# Fitting a minibinder to a mycobacterial DUF3806 protein

How do you cover an oily patch of protein without stranding the charged groups around it? This site on a DUF3806 domain-containing protein from Mycobacteriaceae mixes leucines and aromatic rings, which favor burial, with acidic and basic side chains, which need water or a polar partner. All structures and binding changes here come from a computer model's assessment of predicted interfaces, not from measurement.

Target sequence: MRLPARPDPEHAAELAQRAAAGARNVDGIELDYTPASLALVDDILERFREPGSDALAETIFVFGCYIGEVMVRNAGYEWVDTPTELARHLGPLTVYRACTATHASPIWKAFKRVDNGQVDNIAYFYQIFTDTERGD

Starting minibinder, 81 residues: NINLEEKDLKFKNVEEAIIFFIDVYDRLKDLSEEERFEVLVTIAKHSKSKNKILRRALRNFLVQHFSDKDIAEWKEEAKKQ

A model of the two together, with the target as the first chain:
Amino acid sequence: MRLPARPDPEHAAELAQRAAAGARNVDGIELDYTPASLALVDDILERFREPGSDALAETIFVFGCYIGEVMVRNAGYEWVDTPTELARHLGPLTVYRACTATHASPIWKAFKRVDNGQVDNIAYFYQIFTDTERGD
Amino acid sequence: NINLEEKDLKFKNVEEAIIFFIDVYDRLKDLSEEERFEVLVTIAKHSKSKNKILRRALRNFLVQHFSDKDIAEWKEEAKKQ
Repeated sequence: MRLPARPDPEHAAELAQRAAAGARNVDGIELDYTPASLALVDDILERFREPGSDALAETIFVFGCYIGEVMVRNAGYEWVDTPTELARHLGPLTVYRACTATHASPIWKAFKRVDNGQVDNIAYFYQIFTDTERGD
Repeated sequence: NINLEEKDLKFKNVEEAIIFFIDVYDRLKDLSEEERFEVLVTIAKHSKSKNKILRRALRNFLVQHFSDKDIAEWKEEAKKQ
């Protein structure tokens, strides 16, 4: 897999911007880094199901970075190198929110969305990982 | 083989609980399909626990690693028990 920048915390936002640029230039879709834009990402990832995640791995990766950047800008997450004990299950690059002590992999979720379809939708993932104060 | 009794599921914080359940997840590959289903139904049951750390950890763990369809199926099965 060849990415246009290193997949690390320093470059994750640049990778996200490549997804936003691709959506604008290829799909005519404006991704504005709001939580609402994640419904558009769901639509884009649905179209990647026919070619498949093996064929579009680099593209799916940068859309995963876009999802993570939405979490960073809107929900108190930061990009981090994944702790060693979590890395084999979440990959090397995750977002972390200190107030809930939570790591999340929007990148793995993007791949699952393509592989599994609507049952792994991005909007619900975002809702669960940004919930801070609700009980039940 | 895998102990998921609630009295033994006491964690300092959400991340500690997630690490525990990731280890459980890794061991599932060694189980039959029926045994794996039973374990995952038990895990889904604990997502309604009164223990806030356990409940939050399992909500995040399930949504990160499994499809919404599978989670709903396991939660439905847990209600029958």

Every mutation is in the binder, and each trial is compared with the parent sequence, meaning the best design so far.

## Trial 1: D26→N and R59→Q

With D26→N and R59→Q, predicted affinity decreases. In the parent sequence, D26 on helix 1 forms a salt bridge with target R88 and a hydrogen bond to target H89, while R59 on helix 3 only grazes target I128 and D131. Both mutations remove a charge near an opposite one, a plausible cost, but the variant cannot be placed reliably and their effects are not separable.

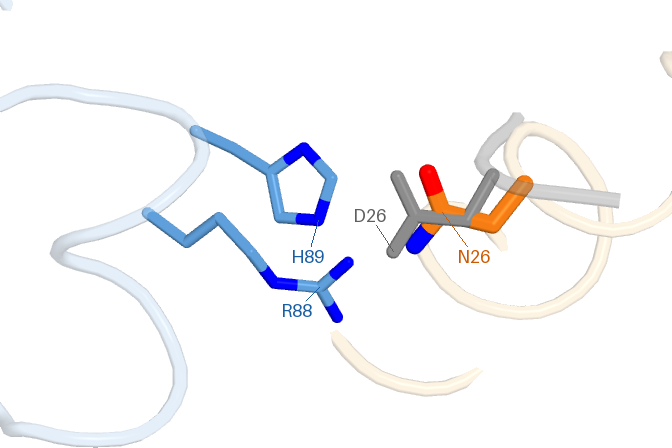
Binder D26→N beside target R88 and H89, with the old side chain gray, the new one orange and target residues blue. Only one of the repeated predictions is pictured each time, with dashes for its possible hydrogen bonds; only those that persist from model to model count as bonds in the text.

## Trial 2: R59→K

R59→K alone decreases predicted affinity. Lysine keeps the charge, so arginine's reach or its broad guanidinium group may matter near target D131. The original contact is faint and the new binding geometry uncertain, which leaves this a guess.

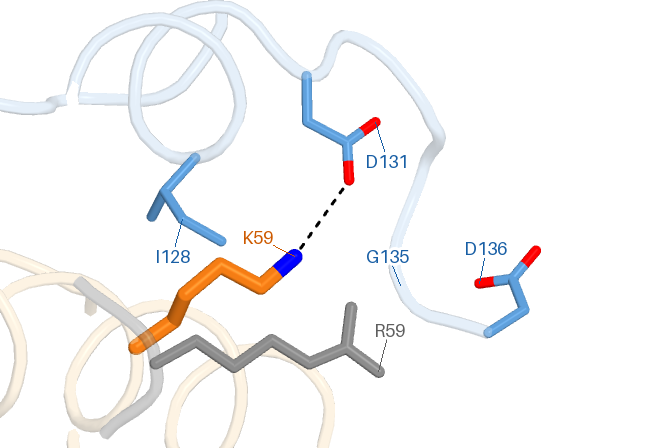
Binder R59→K with target I128, D131, G135 and D136.

## Trial 3: Q64→S and S67→D

Combining Q64→S with S67→D lowers predicted affinity. Binder Q64, on helix 3, lies against target L90, S105 and F129 and hydrogen-bonds to the S105 backbone. Binder S67, in the following loop, rests on target V119. No dependable complex emerges, but serine may be too short to replace glutamine, and aspartate may sit poorly against valine.

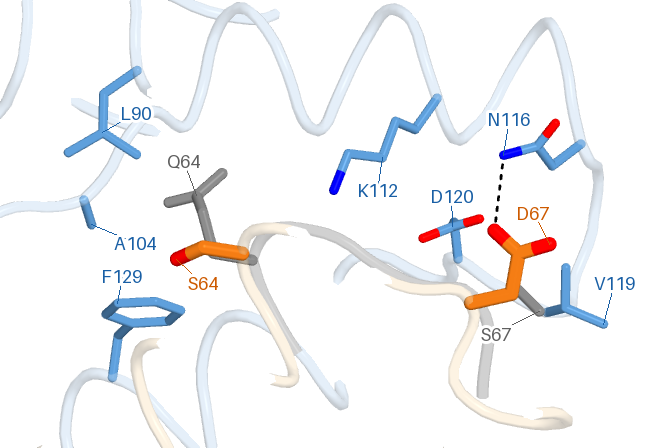
Binder Q64→S and S67→D among target L90, A104, K112, N116, V119, D120 and F129.

## Trial 4: F66→I and D68→N

For F66→I plus D68→N, predicted affinity decreases. Binder loop residue F66 brushes target K109, K112 and D120. On helix 4, D68 meets target V119 and Y124, hydrogen-bonds to target N121 and shares a backbone hydrogen bond with V119. The variant's placement is unresolved, so either mutation could be responsible.

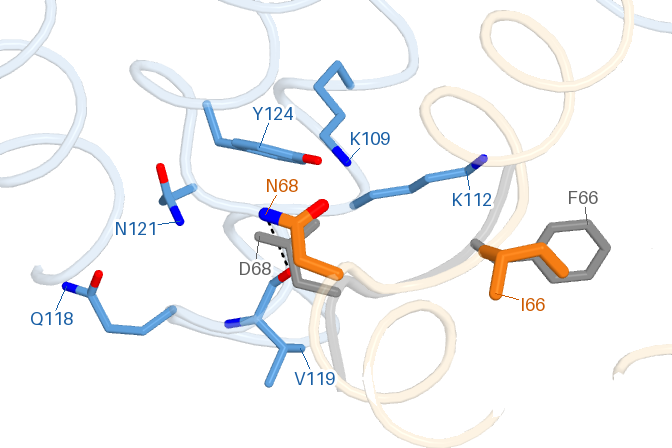
Binder F66→I and D68→N with target K109, K112, Q118, V119, N121 and Y124.

## Trial 5: D26→F and F66→E

The pair D26→F and F66→E brings a decrease in predicted affinity. Phenylalanine cannot make the salt bridge to target R88, and glutamate puts a charge where the loop has a ring. The nearby target lysines might seem to welcome an acid, but there is no trustworthy structure in which to check that.

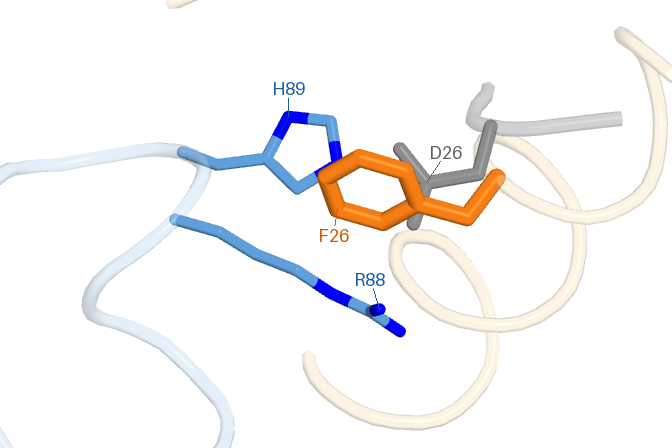
Binder D26→F next to target R88 and H89.

## Trial 6: D26→L and Q64→F

When D26→L accompanies Q64→F, predicted affinity falls, and the starting design remains the parent sequence. Neither new side chain can supply the polar bonds to target R88, H89 or S105. Extra hydrophobic surface apparently fails to compensate, though the model settles on no convincing arrangement.

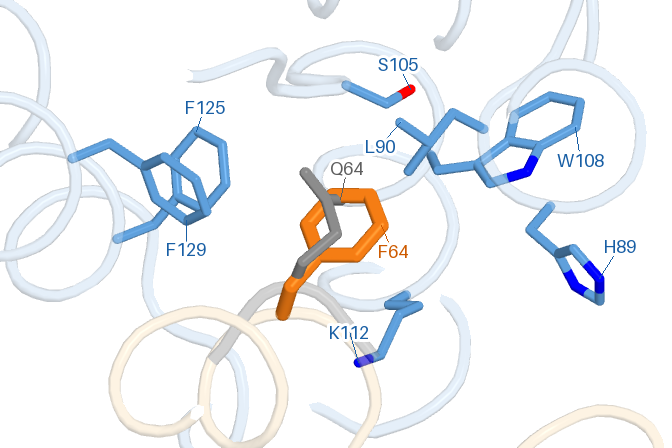
Binder Q64→F, overlaid on the parent sequence's pose, with target H89, L90, S105, W108, K112, F125 and F129.

## Trial 7: I22→A

I22→A leaves predicted affinity about the same and is not kept. On helix 1, alanine still touches target H89 and adds a backbone hydrogen bond to it. Binder I18 also settles against target L86, and binder R59 forms a salt bridge with target D131. These gains may offset the lost bulk.

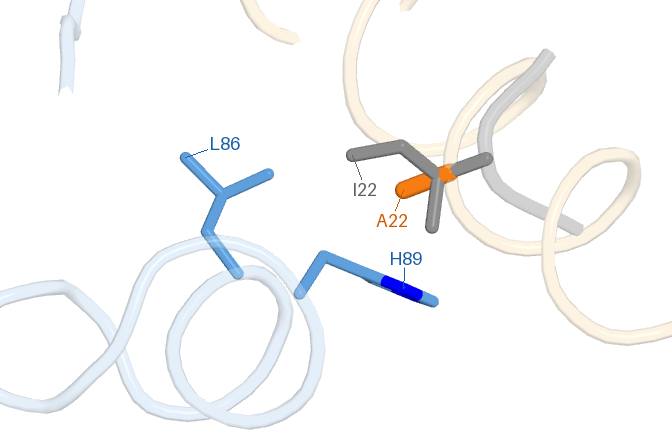
Binder I22→A near target L86 and H89.

## Trial 8: D68→L

D68→L increases predicted affinity and enters the parent sequence. Leucine keeps the backbone hydrogen bond with target V119 and the packing against V119 and Y124, giving up the hydrogen bond to target N121. The likely reason is that a hydrocarbon suits a valine and an aromatic ring better than a carboxylate, which is costly to strip of water.

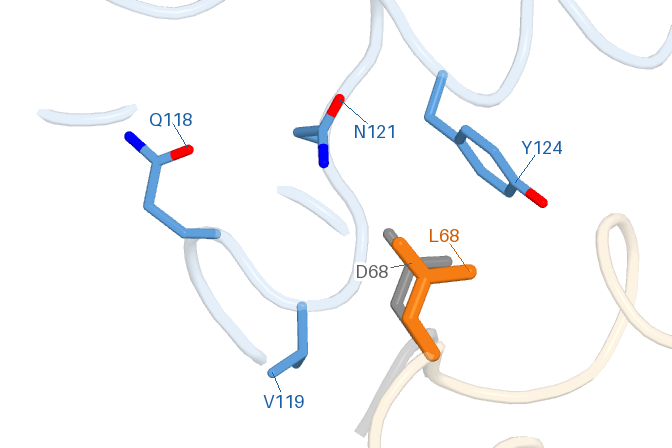
Binder D68→L with target Q118, V119, N121 and Y124.

## Trial 9: R56→A

After R56→A, predicted affinity decreases. Binder R56, on helix 3, sits near the like charge of target R97 but also hydrogen-bonds to the backbone of target D131. Alanine merely skims target E133. The arginine's bond seems to outweigh any repulsion, and new packing between binder I19 and target L86 does not make up the loss.

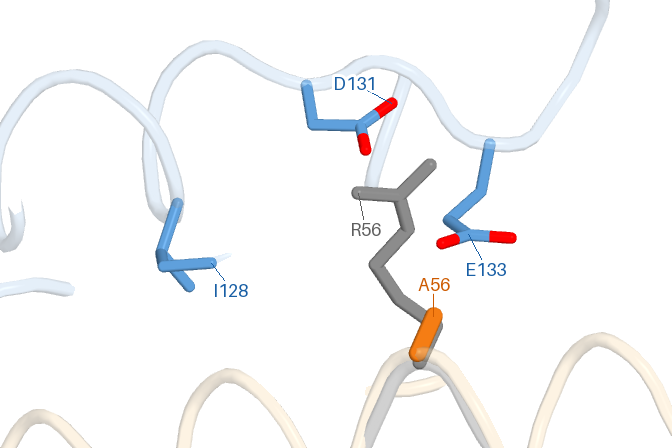
Binder R56→A with target I128, D131 and E133.

## Trial 10: R55→K

R55→K makes no appreciable difference to predicted affinity, so the parent sequence stands. This helix 3 arginine hardly reaches target R134 and G135, and lysine has no persistent partner, suggesting a peripheral position. Binder R56 gains contact with target T100, without evident benefit.

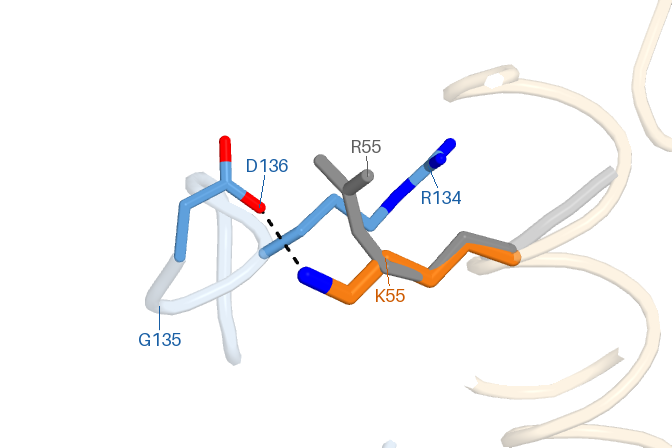
Binder R55→K near target R134, G135 and D136.

## Trial 11: R56→K and V63→K

Together, R56→K and V63→K cause a large decrease in predicted affinity. Binder V63, on helix 3, nestles among target F125, I128 and F129, with a backbone hydrogen bond to target K109. Burying lysine in that cluster is probably expensive. However, the complex is not reliably modelled, and R56→K could also disturb the bond to target D131.

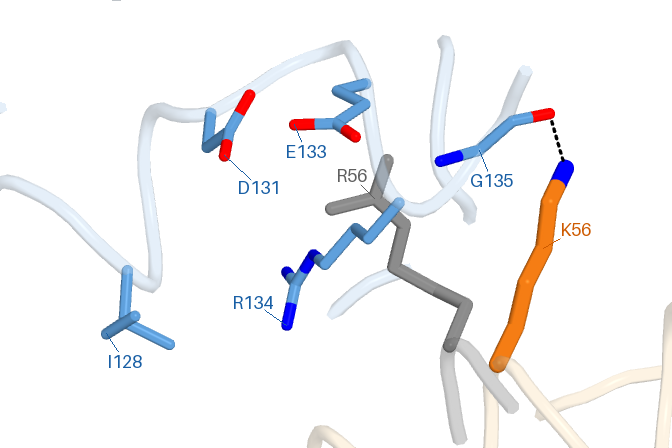
Binder R56→K with target I128, D131, E133, R134 and G135.

## Trial 12: I18→S

With I18→S, predicted affinity increases, and the mutation is carried forward. Either side chain makes only glancing contact with target L86. The gains lie elsewhere on helix 1: binder V14 meets target A101, binder E15 forms a backbone-to-backbone hydrogen bond with A101, and binder I19 packs against target L86. A smaller residue may let the helix seat differently.

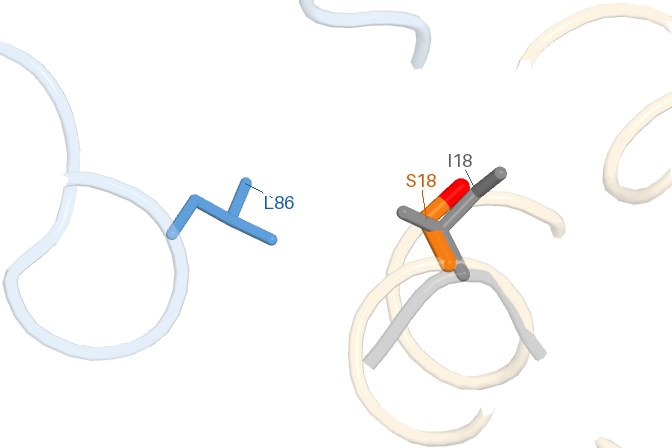
Binder I18→S beside target L86.

## Trial 13: Y25→L and F66→Y

Y25→L with F66→Y produces a large increase in predicted affinity, and both join the parent sequence. On helix 1, leucine lies against target H89 as tyrosine does before it. In the loop, Y66 retains light contact with target K109, K112 and D120. Its hydroxyl might suit those polar neighbors, but the unchanged contacts do not explain the gain, and neither mutation can be credited alone.

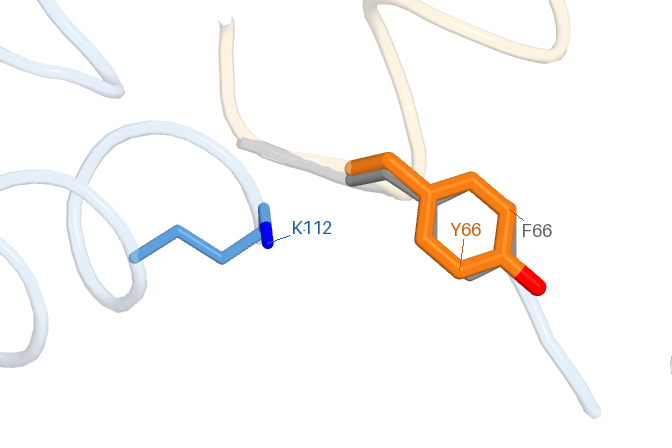
Binder F66→Y beside target K112.

## Trial 14: I22→V

Under I22→V, predicted affinity holds roughly steady, and isoleucine stays. Both branched side chains contact target L86 and H89. Along with the earlier alanine result, this suggests the position tolerates smaller nonpolar residues.

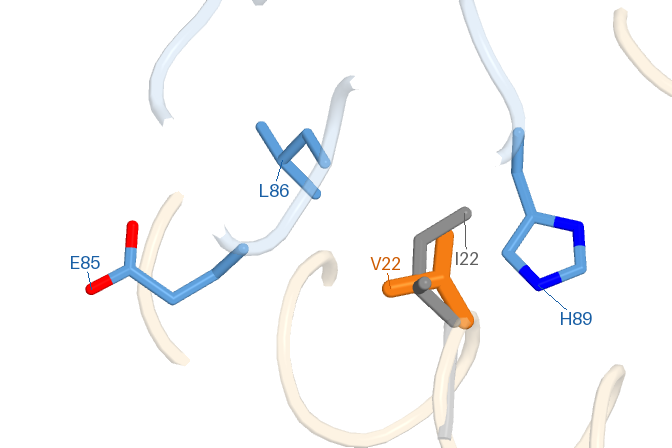
Binder I22→V with target E85, L86 and H89.

## Trial 15: V63→L

V63→L sharply decreases predicted affinity. Leucine keeps valine's target partners, Y124, F125, I128 and F129, and the backbone bond to K109. Nearby, binder Q64 loses its packing against target F129, while binder N60 gains a hydrogen bond to target T102. The longer, differently branched side chain may shift helix 3 out of a close fit, though the contact changes are modest for such a loss.

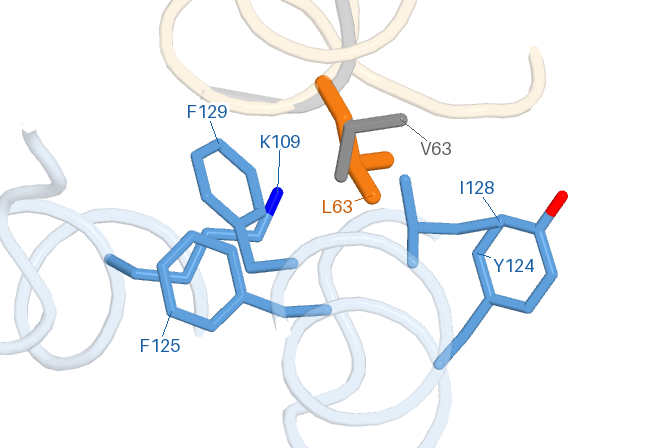
Binder V63→L among target K109, Y124, F125, I128 and F129.

## Trial 16: L25→K

L25→K leaves predicted affinity essentially unchanged and is not adopted. Lysine still leans on target H89, presumably through its hydrocarbon stem. Binder D26 loses both its hydrogen bond and its packing with H89, so those contacts appear dispensable in this setting.

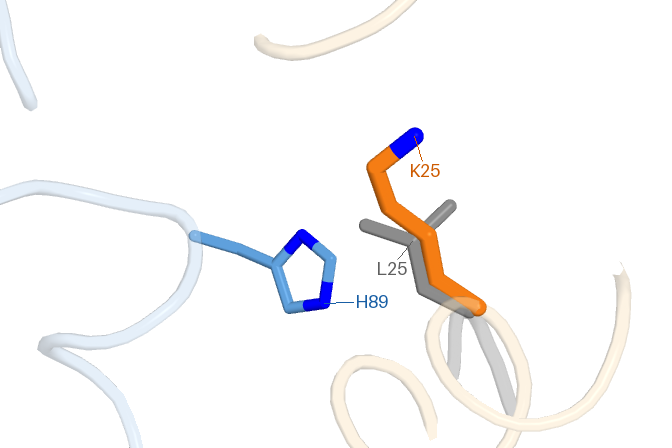
Binder L25→K beside target H89.

## The resulting design and what the target wants

The best design is that of trial 13, which carries I18→S, Y25→L, F66→Y and D68→L. Its predicted affinity is far above that of the start, and its interface is modelled with confidence.

Final sequence: NINLEEKDLKFKNVEEASIFFIDVLDRLKDLSEEERFEVLVTIAKHSKSKNKILRRALRNFLVQHYSLKDIAEWKEEAKKQ

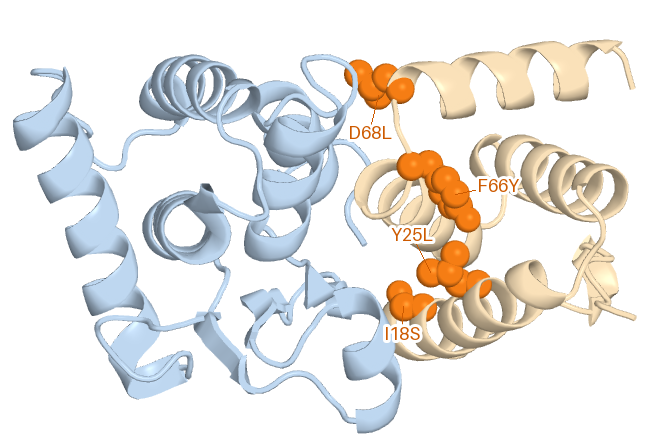
The whole final complex, with the target pale blue, the binder pale orange and side chains that differ from the start as orange spheres.

The predictions favor a compact valine at binder position 63, fitted against target Y124, F125, I128 and F129. Beside it, Q64 combines packing with a hydrogen bond to the target backbone. At 68, leucine is preferred over aspartate for covering target V119 and Y124. Arginines at 56 and 59 engage target D131 through its backbone and side chain, respectively.

On helix 1, the predictions favor a small serine at 18, with binder V14 and E15 reaching target A101, and binder I19, I22 and L25 covering the target helix around L86 and H89. L25 and Y66 are supported as a pair. D26 is worth retaining opposite target R88, although its replacements are only tested alongside other mutations.

Binder positions 22, 25 and 55 offer some latitude. The predictions argue against enlarging V63, even to leucine, and against shortening R56 or R59. More tentatively, they disfavor a charge at 63 and the replacement of D26 or Q64.